# Reading a nanobody interface with a DUF4176 protein

The target is a DUF4176 domain-containing protein from Bacillota, and the sequence shown may be just one domain of it. The site spans strands, loops and helices, mixing acidic side chains with hydrophobic ones.

Target sequence: MIPLEMPSLLPLGSVVTLKEGSKRIMIIGRLQRDKQTGEWFDYAAVLWPEGLIRSDRVFLFNQEDIRLIHFIGLQDRYEFEFRSVLEEKWKELEQEDKQ

Starting nanobody (VHH) binder: QVQLQESGGGLVQPGGSLRLSCAASGFSISKRRMYWVRQAPGEGREWVSVINPSRSRIYYADSVKGRFTIARDNVKNTLYLLMDSLKSDDTAVYYCAAAKDPRVMVNGEYHWGQGTQVTVSS

Predicted structure:
Amino acid sequence: MIPLEMPSLLPLGSVVTLKEGSKRIMIIGRLQRDKQTGEWFDYAAVLWPEGLIRSDRVFLFNQEDIRLIHFIGLQDRYEFEFRSVLEEKWKELEQEDKQ
Amino acid sequence: QVQLQESGGGLVQPGGSLRLSCAASGFSISKRRMYWVRQAPGEGREWVSVINPSRSRIYYADSVKGRFTIARDNVKNTLYLLMDSLKSDDTAVYYCAAAKDPRVMVNGEYHWGQGTQVTVSS
């Protein structure tokens, strides 16, 4: 079941479609930084079902960019524990970006 | 055809203020991630700020936080950079850039303006 409001990060392996795209993508990273621009993003994903074939085509996006959630990845105690760590770091970064 | 034209640069004393403008044509800035990027002589590019289309998520480089403000006017299709408390270290050519793909990708490509010179000198 997908919460009506998504206040927490989706687990790895979740498959979504973005507002600015038609293809499904699979989340492979969370709280990712684009080293070129210095921007932080909630997610990194690759095309579904292709995965990370030979290219380094990785999409970076945030919660508000998601249009549809097709699948929510594995959520167990270990994932919840790590998610909590990530979300604390994310709140710290969000505070630093606010001015 | 996509075009970006910066203006508003100039010579200013330390502590001064400037407003840079970037007039865009050939696309809507409300639909693209828009950036200000600067390059000082003999240095690499520094990505100063970004404003994204989906929400008011705004990013600033640590070197300019609290002093610079990115803004956009969707009616005029113009991006702005409001620069306050300018320092000599802010001396650079300032470029407006637009991501070519509406989706952000690692190693993505950009449309670039021609740049406007900002010189902060006592």

Numbering is sequential along each chain and follows no antibody scheme. All structures and effects on binding here are a model's predictions, plausible but unmeasured.

At the start, the binder's CDR1 loop meets target T37, E39 and F41, while CDR2 reaches target E39, D42 and E64. CDR3 touches target E20 and runs alongside target V58, F59 and L60. Each round alters the best design so far and is judged against it.

## Round 1: V104P

Replacing valine with proline in CDR3, V104P, has a neutral predicted effect. Both residues rest against target F41 and L60 and share a backbone hydrogen bond with L60. Proline has no backbone NH, so that bond presumably uses its carbonyl. The starting design stays.

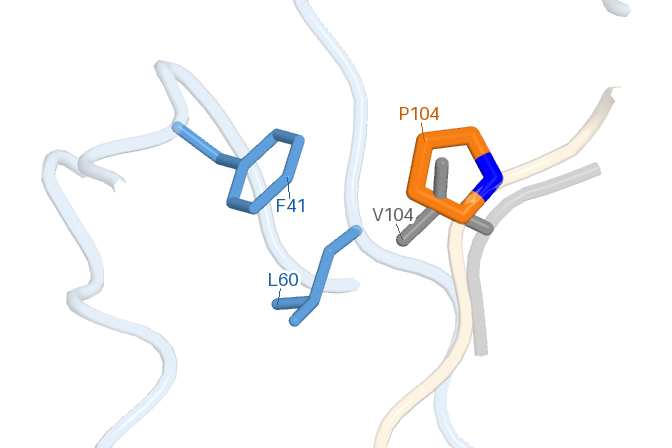
V104P is shown with the old side chain gray, the new one orange, and target F41 and L60 blue. Throughout, dashed lines are the polar contacts of just the one model drawn; the text counts only contacts that most of the models share.

## Round 2: V104F

With V104F, the predicted effect is again neutral. Phenylalanine preserves valine's contacts and also reaches target D34. There seems to be room for a ring but no reward for it, and valine remains.

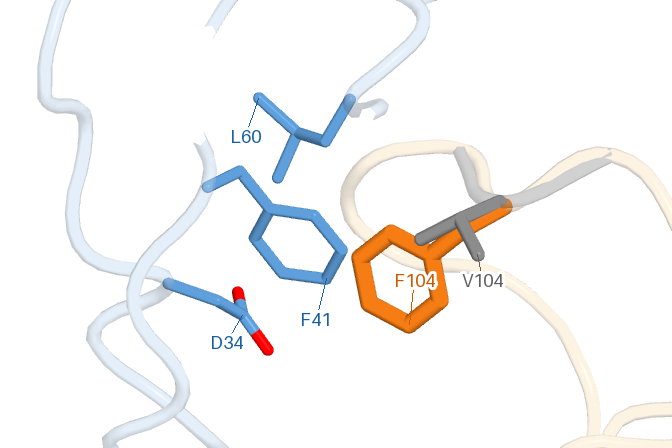
V104F is shown with target D34, F41 and L60.

## Round 3: P102Y and V106Y

Together, the CDR3 replacements P102Y and V106Y are predicted to be neutral and are not kept. Binder Y102 retains target E20 and adds L18. Binder Y106 touches target D56, giving up valine's packing on V58 and L60 and its backbone bond to V58. Binder V104 also loses target L60, so gains and losses may cancel.

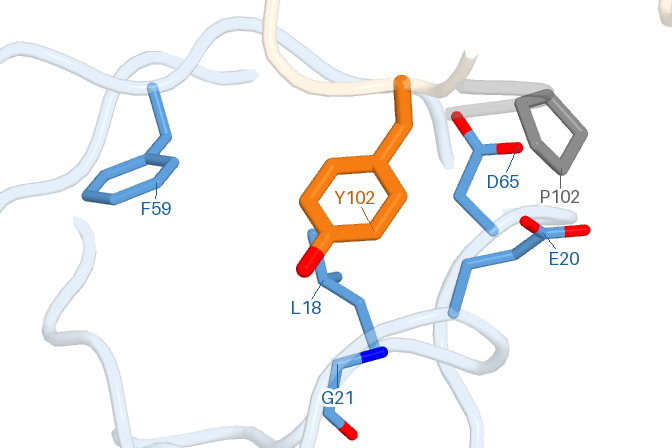
P102Y is shown near target L18 and E20, with the old binder overlaid on the new pose.

## Round 4: R103Y

The predicted effect of R103Y, in CDR3, is neutral. Arginine lies against target E20 and F59, whereas tyrosine lies against L18 and F59. This looks like an even trade, and the starting design stands.

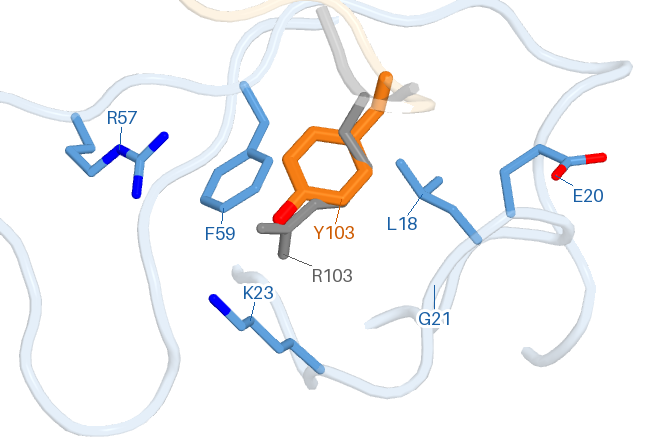
R103Y is shown with target L18, E20 and F59.

## Round 5: S54D and M105L

Pairing S54D in CDR2 with M105L in CDR3 gives a neutral prediction, and neither is kept. Aspartate loses serine's hydrogen bond to target D65 and puts a negative charge near target E64. Leucine covers target F59 as methionine does. The contacts do not explain why the apparent repulsion is tolerated.

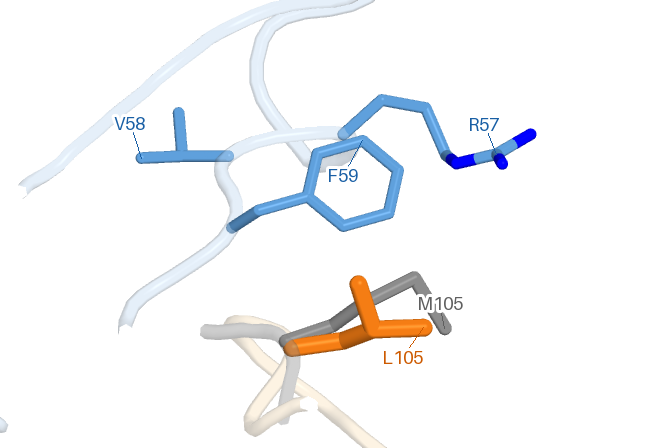
M105L is shown with target R57, V58 and F59.

## Round 6: R57H

R57H, in CDR2, has a neutral predicted effect. The binder's arginine forms salt bridges with target D42 and E64 and a hydrogen bond with N62. Histidine offers only a hydrogen bond to E64, which apparently suffices here. Arginine stays.

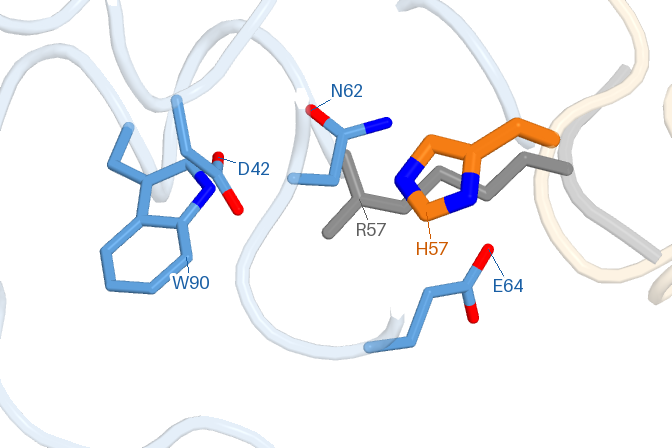
R57H is shown with target D42, N62 and E64.

## Round 7: R33H and K100A

For R33H in CDR1 with K100A in CDR3, the predicted effect is positive, and both carry forward. Histidine exchanges the salt bridge to target E39 for a hydrogen bond while staying against F41. Binder position 100 has no steady contact before or after.

Elsewhere, binder Y59 leaves target G38 to pack against W40 and bond to its backbone, and binder S54 meets target E64. The shorter histidine may let the surfaces settle together, but neither replacement can be credited alone.

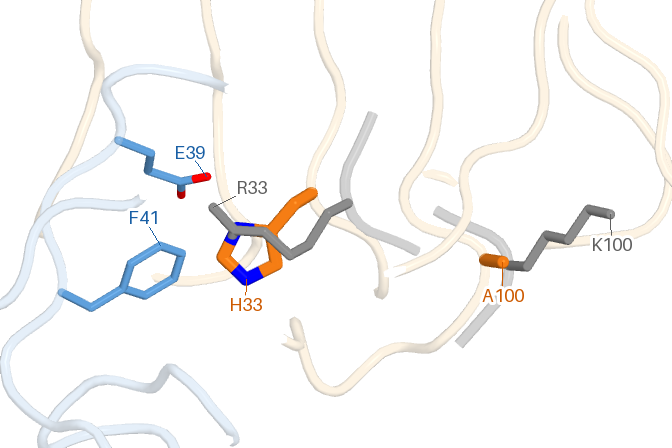
R33H and K100A are shown with target E39 and F41.

## Round 8: H33K and Y59R

Combining H33K in CDR1 with Y59R in CDR2 has a strongly negative predicted effect. Lysine only grazes target E39 and F41, histidine's partners. Arginine forms a salt bridge with E39 but loses tyrosine's contacts with target W40 and D97. The binder shifts, and its W47, V50 and S54 lose packing. Charge pairing seems a poor substitute for fit.

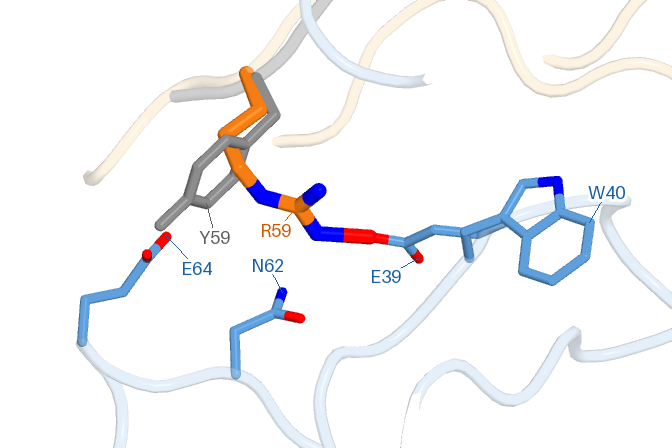
Y59R is shown near target E39 and W40, with the old binder overlaid on the new pose.

## Round 9: R57I

The prediction for R57I is strongly negative. In the best design so far, binder R57 forms salt bridges with target D42 and E94. With isoleucine, the binder cannot be placed reliably. Unlike arginine or histidine, isoleucine offers these acids no polar partner, a likely reason.

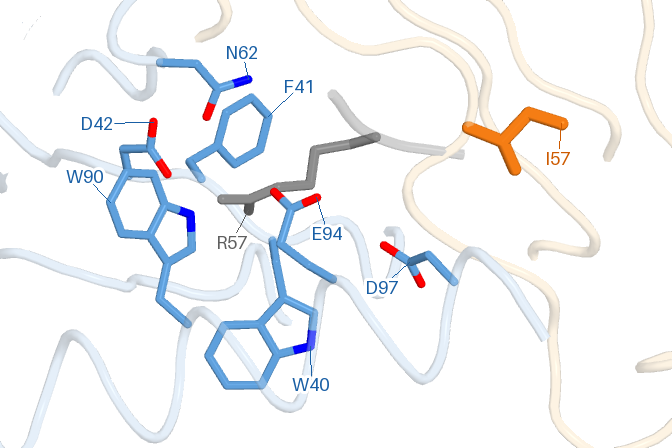
R57I is shown near target D42 and E94, with the variant overlaid on the earlier pose.

## Round 10: V104A

V104A has a negative predicted effect. Alanine touches target F59 in place of F41 and L60, and CDR3 loses its backbone bonds to target L60 and V58. A new salt bridge from binder K31 to target E20 does not compensate. Since proline and phenylalanine are tolerated, a methyl group is probably too small to seat the loop.

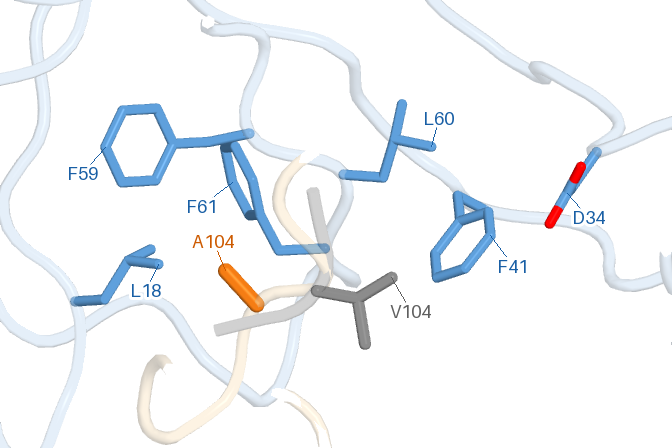
V104A is shown with target F41, F59 and L60.

## Round 11: Y35R

With Y35R in CDR1, the predicted effect is strongly negative. Arginine still touches target T37 but lacks tyrosine's hydrogen bond to E39. Binder V50 moves from target E39 to T37, and binder Y59 loses its packing against target W40. A well-placed hydroxyl seems to serve E39 better than a nearby positive charge.

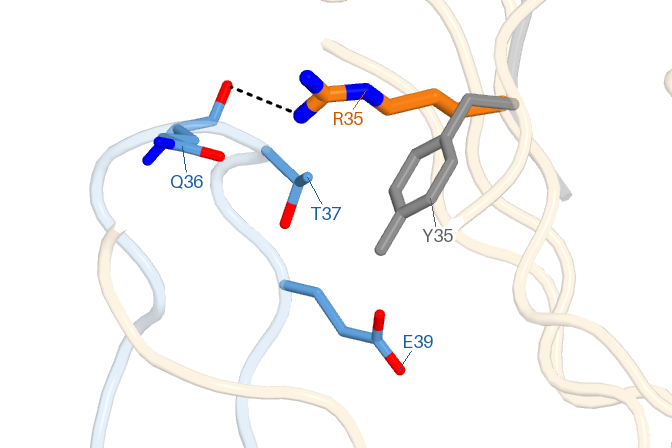
Y35R is shown with target Q36, T37 and E39.

## Round 12: K31N

The CDR1 replacement K31N has a positive predicted effect and joins the best design so far. Lysine only brushes target E20, while asparagine packs against it and forms a hydrogen bond, suggesting that the short amide suits the distance. Binder R57 also regains its salt bridge to target E64, although binder S54 loses contact there.

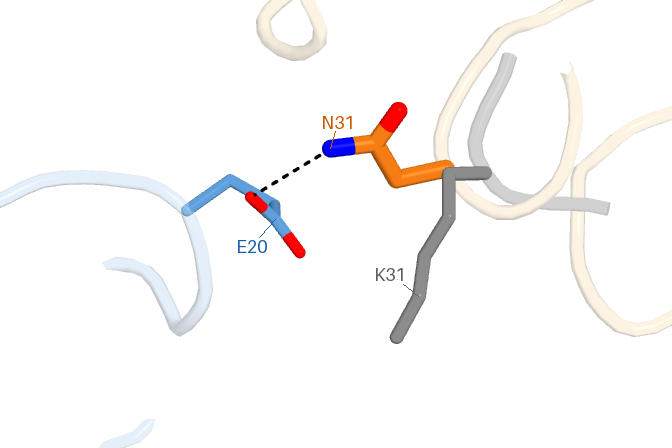
K31N is shown with target E20.

## Round 13: R55G

For R55G in CDR2, the predicted effect is neutral, and arginine stays. Neither residue contacts the target steadily, which may explain the tolerance. Binder S56 loses a hydrogen bond to target E64 at no evident cost.

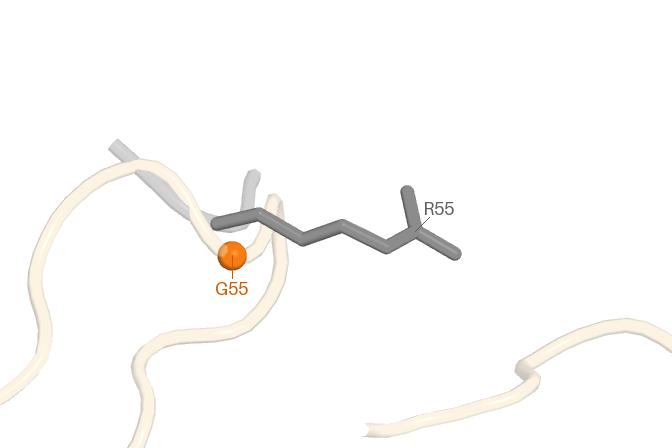
R55G is shown with no target residue close enough to draw.

## Round 14: R103K and V104W

Making R103K and V104W together in CDR3 has a strongly negative predicted effect. The original pair touches target E20, F41, F59 and L60, but the variant has no dependable modelled placement. Tryptophan may exceed the space that accepts phenylalanine, though lysine's share cannot be separated.

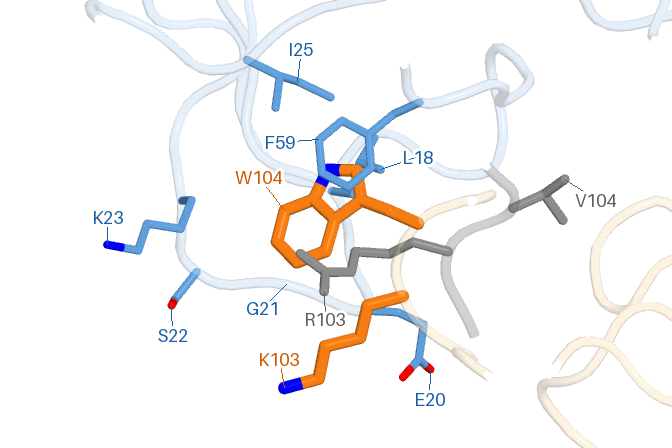
R103K and V104W are shown near target L18, E20 and F59, with the variant overlaid on the earlier pose.

## Round 15: H33S and P102L

The prediction for H33S in CDR1 with P102L in CDR3 is strongly negative. Serine keeps the hydrogen bond to target E39 but loses histidine's packing against F41. Leucine touches target E20 as proline does, yet binder N31 loses its bond to E20. The missing histidine ring, a looser CDR3 or both could be responsible.

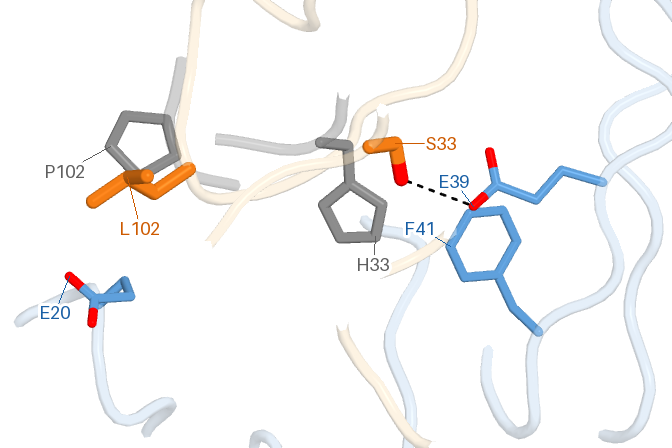
H33S and P102L are shown with target E20, E39 and F41.

## Round 16: V50R

V50R, in CDR2, has a negative predicted effect. Arginine keeps valine's packing against target E39 and adds a salt bridge. Meanwhile, target Q36 loses binder W47 and meets binder G108 and Y110. The contacts give no clear explanation, though the longer side chain may disturb its neighbours.

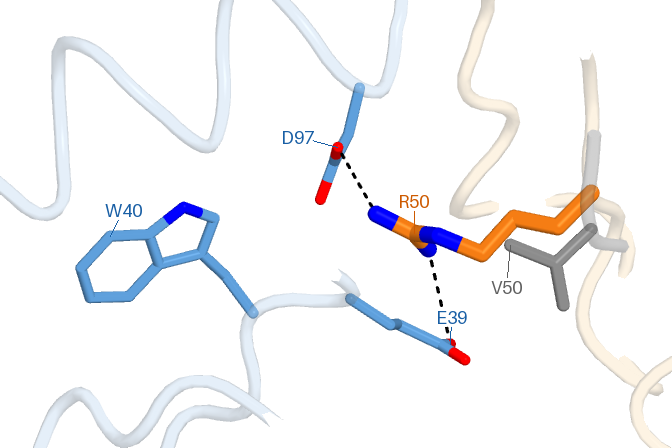
V50R is shown with target E39, W40 and D97.

## Round 17: N31D

The predicted effect of N31D is negative. Asparagine's hydrogen bond and packing with target E20 give way to two negative charges close together. Because aspartate is nearly the same size, repulsion and the loss of a hydrogen bond donor are the likely causes.

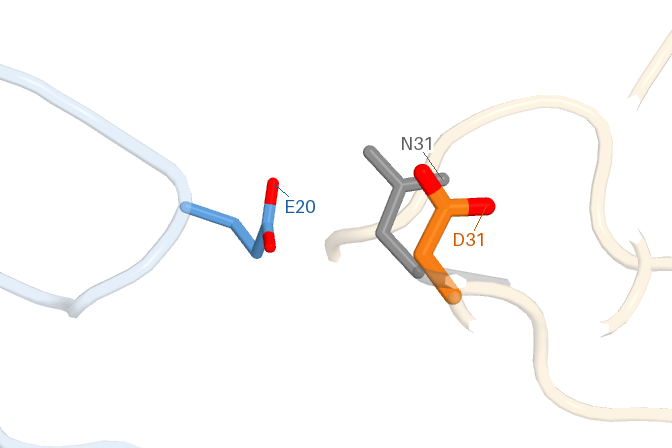
N31D is shown with target E20.

## Round 18: R57Y

For R57Y, the predicted effect is strongly negative. Arginine engages target D42, N62 and E64, whereas tyrosine leaves the binder's position uncertain. Tyrosine can form hydrogen bonds, but its large ring may fit this acidic patch less well than flexible arginine or compact histidine.

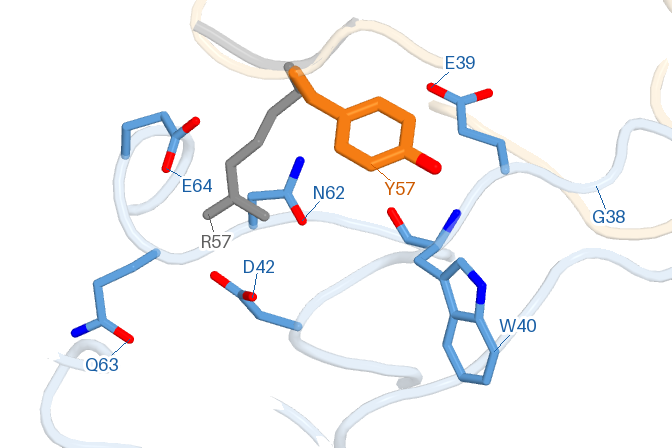
R57Y is shown near target D42, N62 and E64, with the variant overlaid on the earlier pose.

## Round 19: R103I

R103I, in CDR3, has a positive predicted effect and is kept. Isoleucine retains contact with target E20 and F59 and adds L18. Binder Y35 gains packing against target E39, and binder W47 bonds to the backbone of target Q36. Tyrosine also removes the charge and reaches L18, without benefit, so isoleucine's compact, branched shape may be what matters.

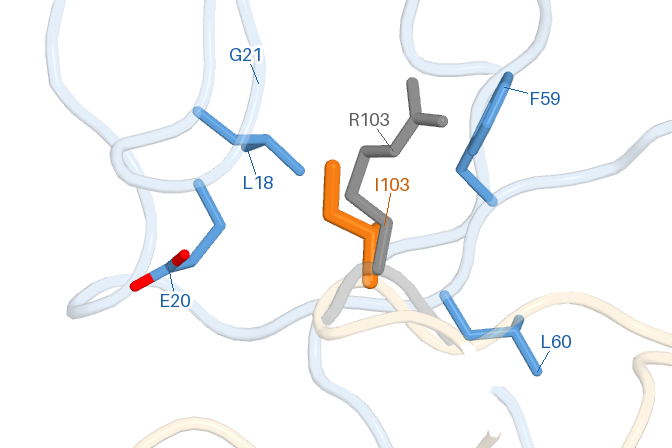
R103I is shown with target L18, E20 and F59.

## The best design overall

The best design carries K31N, R33H, K100A and R103I. Relative to the start, their combined predicted effect is strongly positive, and the interface is modelled with confidence.

Final sequence: QVQLQESGGGLVQPGGSLRLSCAASGFSISNRHMYWVRQAPGEGREWVSVINPSRSRIYYADSVKGRFTIARDNVKNTLYLLMDSLKSDDTAVYYCAAAADPIVMVNGEYHWGQGTQVTVSS

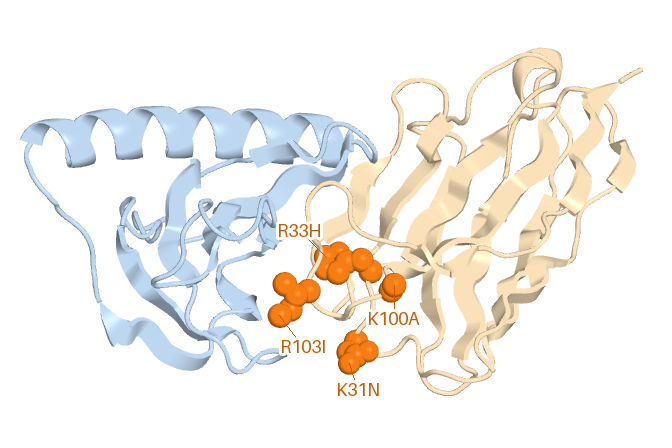
The final complex is shown with the target pale blue, the binder pale orange and side chains that differ from the start as orange spheres.

## What this target wants from a binder

In CDR1, the predictions favor well-fitted hydrogen bond donors: asparagine at 31 for target E20, histidine at 33 for target E39 and F41 (assessed together with A100), and tyrosine at 35 for target T37 and E39.

In CDR2, they favor arginine at 57 facing target D42 and E64, with histidine tolerated in the starting design. Binder V50 rests on target E39, and binder Y59 on target E39, W40 and D97. From the framework, W47 meets target Q36 and T37, and K65 pairs with target D97.

CDR3 does best with medium-sized hydrophobic side chains. Isoleucine at 103 covers target L18 and F59, and methionine or leucine at 105 lies on F59. Valines at 104 and 106 pack against target L60 and V58 and bond to their backbones. Position 104 also accepts proline or phenylalanine.

The predictions disfavor aspartate at binder position 31, isoleucine or tyrosine at 57, alanine at 104, and the pairs H33S with P102L and R103K with V104W. They also argue against adding positive charge merely because the site is acidic: Y35R, V50R and H33K with Y59R all have negative predicted effects, even where a new salt bridge forms.